# Fitting a nanobody to a mixed surface on UTP--glucose-1-phosphate uridylyltransferase

A surface that mixes charged side chains, exposed backbone and small hydrophobic patches poses an awkward chemical problem. Covering its nonpolar atoms is favorable, but any polar group buried along the way loses its water and needs a new partner. The site here, on UTP--glucose-1-phosphate uridylyltransferase from Enterobacterales, was such a surface, and the binder was a 122-residue nanobody. All structures and binding effects described here were predicted by computation, without experimental measurements.

Target sequence: MSFESDLSRDNLAEMMARFDETGSSQIMVEPVADVTAYGVVDCKGLSLQPGESVPMVGVVEKPKADVAPSNLAVVGRYVLSADIWPLLAKTPPGAGDEIQLTDAIDMLIEKETVEAYHMKGKSHDCGNKLGYMQAFVEYGVRHKTLGADFKDWLEKAIAK

Starting nanobody: QVQLVESGGGVVQAGGSLRLSCAASGSISNADTLAWYRQAPGNVRRLVAAIVSNTDTGNYEDSVRGRFTISRDNAENTVSLQMNSLKPEDTAIYYCNVDIVDRRAKKKYDSWGQGTQVTVSS

Folding the sequences together gives this model.
Amino acid sequence: MSFESDLSRDNLAEMMARFDETGSSQIMVEPVADVTAYGVVDCKGLSLQPGESVPMVGVVEKPKADVAPSNLAVVGRYVLSADIWPLLAKTPPGAGDEIQLTDAIDMLIEKETVEAYHMKGKSHDCGNKLGYMQAFVEYGVRHKTLGADFKDWLEKAIAK
Amino acid sequence: QVQLVESGGGVVQAGGSLRLSCAASGSISNADTLAWYRQAPGNVRRLVAAIVSNTDTGNYEDSVRGRFTISRDNAENTVSLQMNSLKPEDTAIYYCNVDIVDRRAKKKYDSWGQGTQVTVSS
């Protein structure tokens, strides 16, 4: 198992464990040099180290450098509470008939704590997709309340 | 919602100390974030120190780390900021902030105090 595979599992496992502990959705972020190219989280000035999560109050899309709320960019990885689903149903299709997840997250932030999770390692660790899939399965079967149901579903799915 | 009243501000010589206190009208034990912010003349309000839920450890801006200590007293519903080794650049209005999430009502309460002036003379 490669170093990259182990790090990918660590990030996913920590986000899921934090969600289990707090009930708070986890939005993966990483530091970037050019904030103007990304959605940047606003954590109200809280500092954040790799592997930590802190509350966030919004995301600013492609901010100008002098007013950016942080240097932490959203990395398209999420652990979301079930309360996101009613909010997604309320968001109208965009100009291209797309549901906008960031709008739903902004609405979720108004109602409950959403945390930014500082990624360990690099965001381009996509070459280890199998490791990522395996981590989801391993976490799922060990989940305290859902593990048995997930395992039963999985056994049926792979028997086909 | 809780109401917040800050106290302990004043004028102090550089190198001195002050302790700010923030009295909450209700329980802060369920607070998601307990924080102190400050606003110097001509500047935006900025975080000084915070306690994030489930910890007693403080999250500090770099310029105050090692000099300031945030603490909470859930029994007295107070948040405090001990400020040591004060510098003229610490001069600002200091604001108490408390965020509480009521998960049953699915509601966030973001409360701010009126602010207390801290002036550090050289």

Residues are numbered sequentially along each chain, rather than by an antibody scheme.

In the starting model, binder Y37, N97, D99 and D110 gathered around target K44. Binder L47, V52 and N59 lay against the target loop from G45 to S47, with V52 also reaching target P55. Binder D32 met target T113, while R103, K106 and K108 in CDR3 contacted target T22, D83 and the I109–E112 region, respectively. A script chose the substitutions, and each variant was built on and compared with the best design so far.

## N59I + R103G

N59I + R103G was predicted to impair binding severely. In CDR2, N59 had rested against target L46 and hydrogen-bonded to the side chain and backbone of S47. In CDR3, R103 had bonded to the backbone of target T22. Neither isoleucine nor glycine can make such side-chain bonds, and the variant had no reliable modelled placement on the target. Either loss could have been responsible.

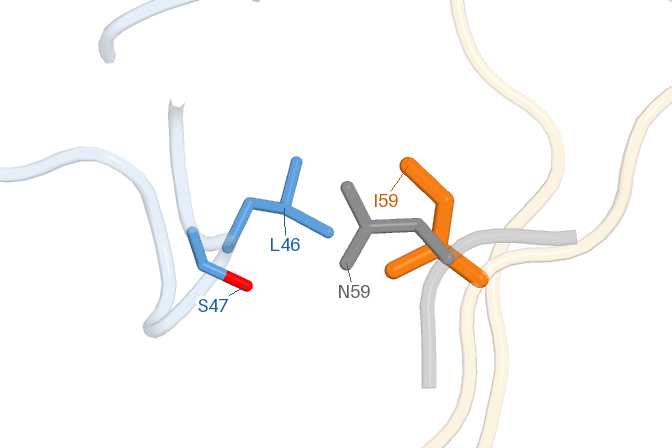
Binder N59I beside target L46 and S47, with the old side chain gray, the new one orange and target residues blue. Each close-up shows one of several predicted models, with close polar atoms joined by dashes; the text follows the consensus of the predictions, so the two can differ.

## D32L

With D32L, predicted binding fell sharply. D32, in CDR1, had lain against target T113 and hydrogen-bonded to it, whereas the leucine variant yielded no trustworthy complex. Leucine is roughly similar in shape but cannot accept a hydrogen bond, which suggested that polarity mattered here.

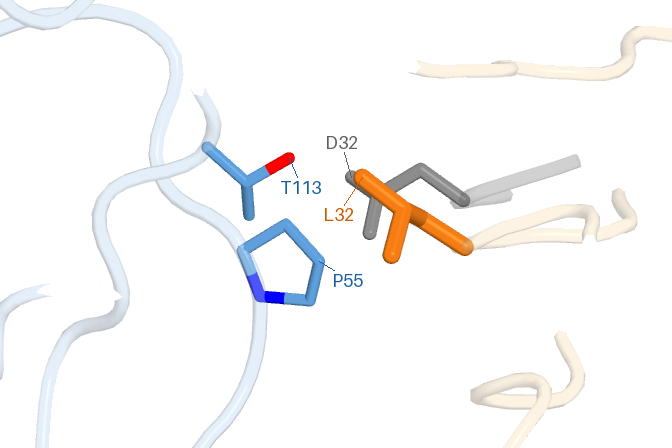
Binder D32L with target P55 and T113.

## K108V

K108V was predicted to impair binding greatly. The CDR3 lysine had hydrogen-bonded to the backbone of target I109 and lain along E112. With valine, the binder's position became uncertain. A short, branched hydrocarbon probably lacked both the reach and the hydrogen-bond donor suited to this acidic stretch.

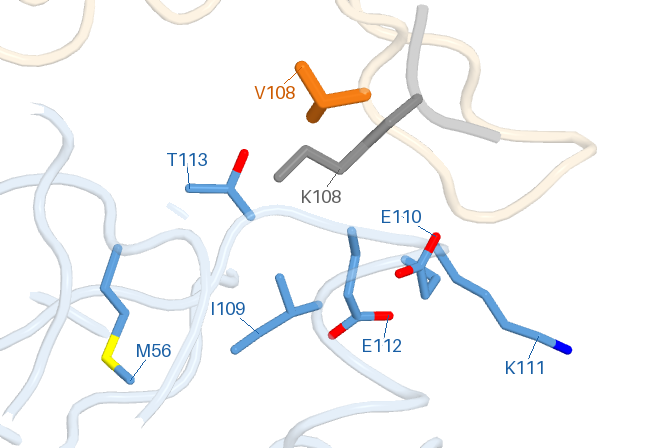
Binder K108V, laid onto the earlier design's pose, with target M56 and I109 through T113.

## D110R

A large predicted loss of binding followed D110R. The CDR3 aspartate had formed a salt bridge with target K44, and the arginine variant could not be placed with confidence. Putting a long, positive side chain beside that lysine plausibly turned attraction into repulsion.

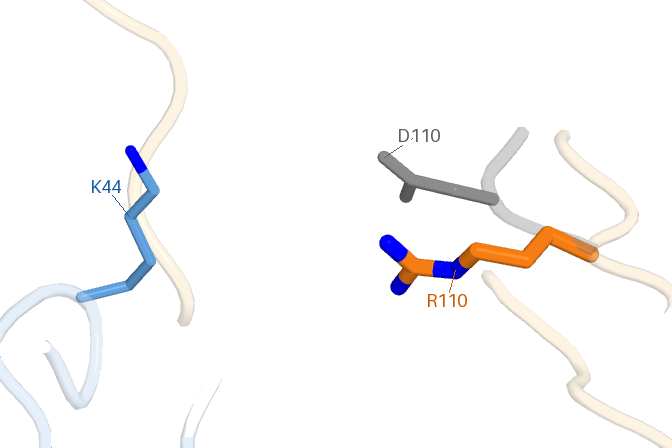
Binder D110R with target K44.

## D32E

D32E was predicted to improve binding substantially. Glutamate kept the contact and hydrogen bond with target T113 and also settled against target P55. Elsewhere, binder K108 gained a hydrogen bond to the backbone of target E112. The extra methylene seemed to let the side chain cover the proline ring without giving up its polar partner. This variant became the best design so far.

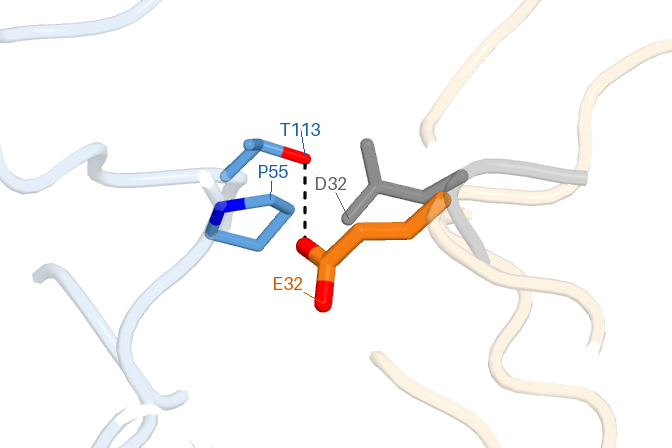
Binder D32E with target P55 and T113.

## E32G

Predicted binding suffered heavily with E32G. Glycine removed the side chain that had spanned target P55 and T113, and no dependable complex emerged. Added flexibility in CDR1 may have compounded the loss.

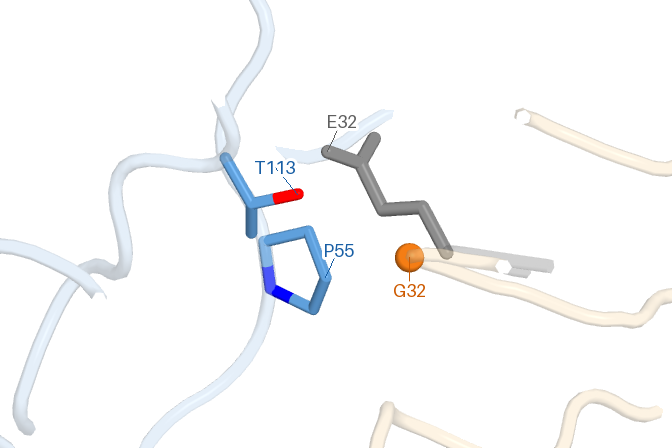
Binder E32G with target P55 and T113.

## E32D + K107H

E32D + K107H was predicted to impair binding markedly. Aspartate still bonded to target T113 but no longer reached P55. In CDR3, K107 had only grazed target E110 and K111, while H107 made a main-chain hydrogen bond with the backbone of K111. Binder T33 lost its contact with P55, and K108 lost its bond to E112. Undoing D32E could account for the decline, although the histidine's own effect was not isolated.

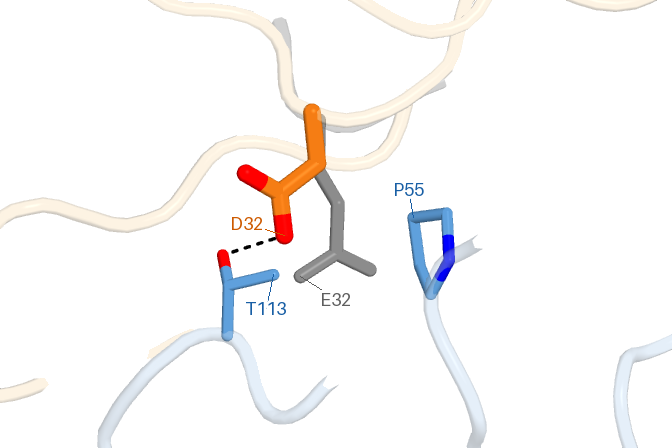
Binder E32D with target P55 and T113.

## T33H + N97D

T33H + N97D left predicted binding essentially unchanged. In CDR1, threonine had rested on target P55, whereas histidine lay against target K44. In CDR3, aspartate turned the N97 hydrogen bond with K44 into a salt bridge. With binder D99 and D110 already there, more negative charge may have added little, or the two substitutions may have offset each other. Neither was carried forward.

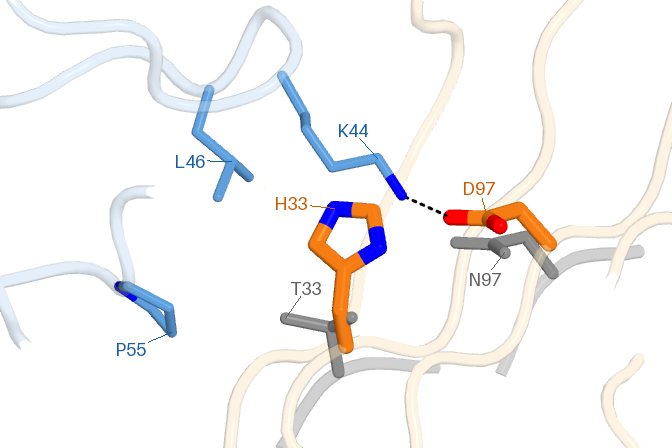
Binder T33H and N97D with target K44, L46 and P55.

## T33S + N59F

For T33S + N59F, the prediction was much weaker binding. Serine lost threonine's contact with target P55 and found no lasting replacement. Phenylalanine spread across target L46, E52 and V54 but gave up the hydrogen bonds to S47. Binder S53 gained a bond to target E115, while the salt bridge between binder K106 and target D83 disappeared. The new contacts apparently did not cover these losses, though neither substitution could be blamed alone.

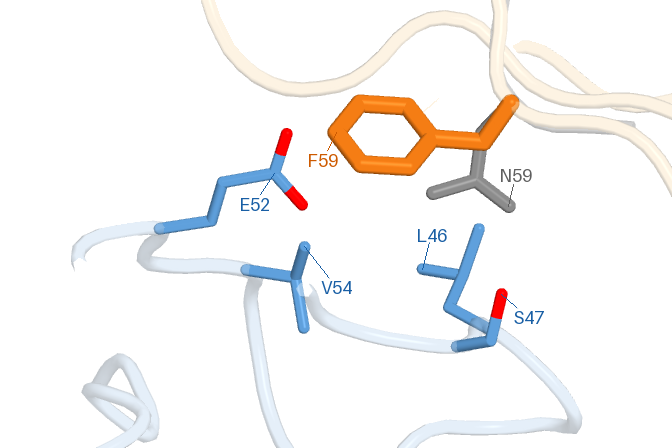
Binder N59F with target L46, S47, E52 and V54.

## E32I + D110E

E32I + D110E was predicted to impair binding strongly. Isoleucine stayed against target P55 but lost T113, and binder K108 again lost its bond to target E112. The new glutamate at 110 preserved the salt bridge with target K44. Given the results with leucine and glycine, position 32 was the likelier cause, but a cost from the longer acid at 110 remained possible.

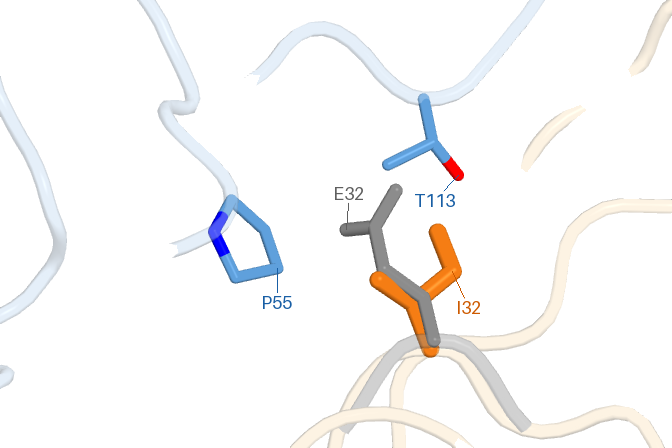
Binder E32I with target P55 and T113.

## N97H

Predicted binding declined with N97H. Asparagine had hydrogen-bonded to target K44, while histidine held no steady contact with the target. Binder Y37 also lost its bond to the K44 backbone, D110 its salt bridge, and N59 its bond to the side chain of target S47. The bulkier ring may have disturbed the polar network along this loop.

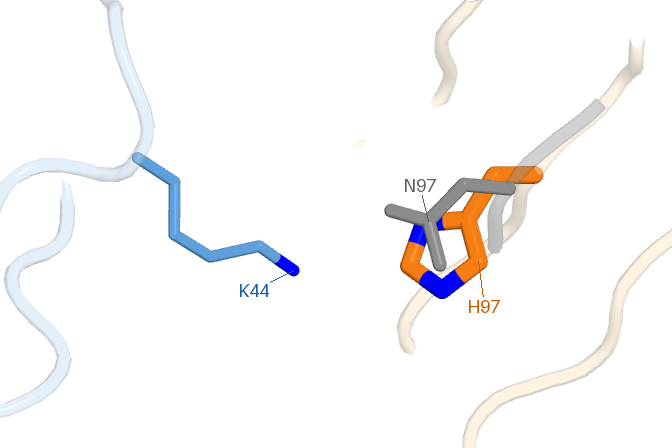
Binder N97H with target K44.

## T33Y

T33Y was predicted to impair binding by a wide margin. Tyrosine traded threonine's contact with target P55 for contacts with target K44 and L46. That exchange alone did not explain so large a drop, although the long, rigid side chain may have fitted poorly.

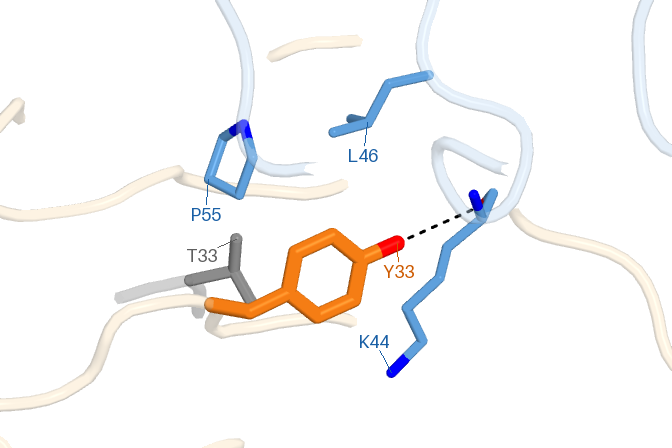
Binder T33Y with target K44, L46 and P55.

## N59T

Weaker binding was predicted for N59T. Threonine only brushed target L46 and made none of asparagine's hydrogen bonds to S47. Binder K108 gained contact with target K111 but lost its bond to E112. Being polar was apparently not enough, and the amide's reach and geometry probably mattered.

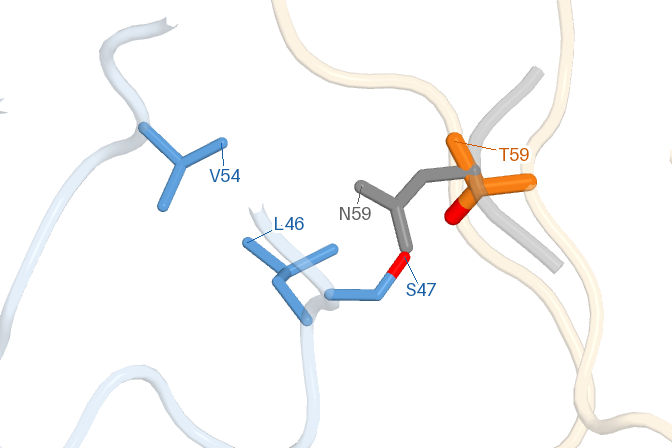
Binder N59T with target L46, S47 and V54.

## A50R

A50R brought a steep fall in predicted binding. The CDR2 alanine had made only glancing contact with target L46, and the arginine variant gave no credible bound arrangement. There may have been too little room for a large, charged group beside that leucine.

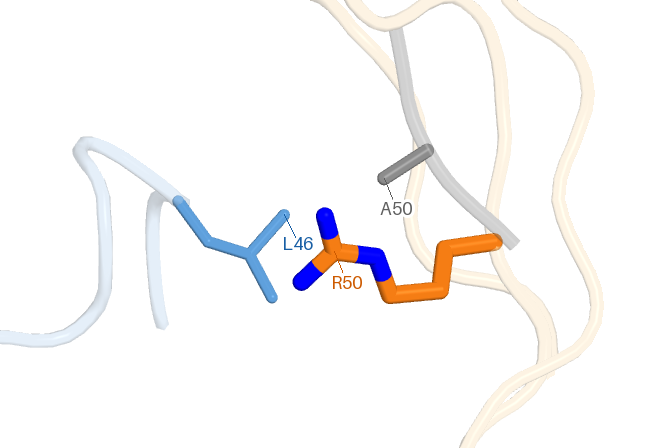
Binder A50R with target L46.

## T33L + D110Y

T33L + D110Y was predicted to improve binding. Leucine exchanged threonine's contact with target P55 for contacts with target K44 and L46. Tyrosine gave up the salt bridge to K44 and only skimmed target K44, V57, I109 and E110, while binder D99 still paired with the lysine.

Leucine may have fitted against L46 and the hydrocarbon stem of K44 more comfortably than tyrosine had at position 33, though neither substitution was tested alone. The salt bridge at 110 was dispensable in this combination, suggesting that D110R had suffered from more than its removal. Both substitutions were kept.

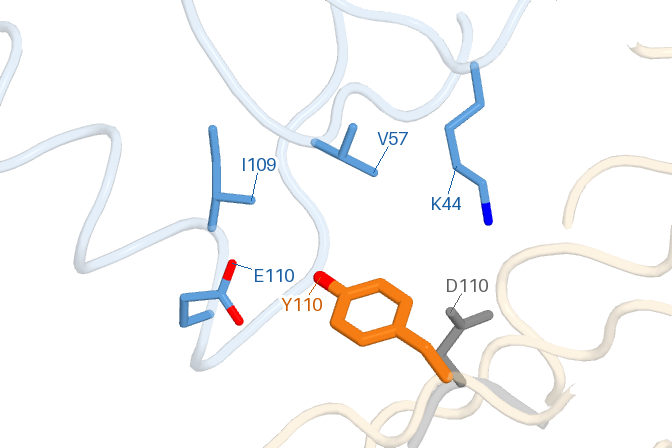
Binder D110Y with target K44, V57, I109 and E110.

## The resulting design

The best design overall carried D32E + T33L + D110Y. It was predicted to bind far better than the starting nanobody, with a confidently modelled interface.

Final nanobody: QVQLVESGGGVVQAGGSLRLSCAASGSISNAELLAWYRQAPGNVRRLVAAIVSNTDTGNYEDSVRGRFTISRDNAENTVSLQMNSLKPEDTAIYYCNVDIVDRRAKKKYYSWGQGTQVTVSS

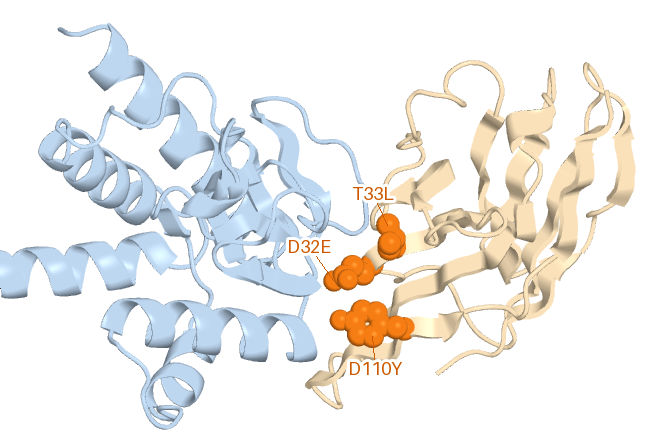
The whole final complex, with the target pale blue, the binder pale orange and side chains that differ from the start as orange spheres.

## What this target wants from a binder

The predictions favored a compact polar network around target K44, made from binder Y37, N97 and the acidic D99. Next to it, binder L33, L47 and V52 supplied hydrophobic cover for target L46. The support for L33 and Y110 applied to them as a pair.

The clearest preference was for glutamate at binder position 32, long enough to cover target P55 and still able to hydrogen-bond to T113. The predictions also favored asparagine at 59 for target S47 and lysine at 108 for the backbone near target I109. Binder K106 retained its salt bridge to target D83.

They argued against glycine or a purely hydrophobic side chain at 32, tyrosine at 33, threonine at 59, histidine at 97, valine at 108, and arginine at 50 or 110.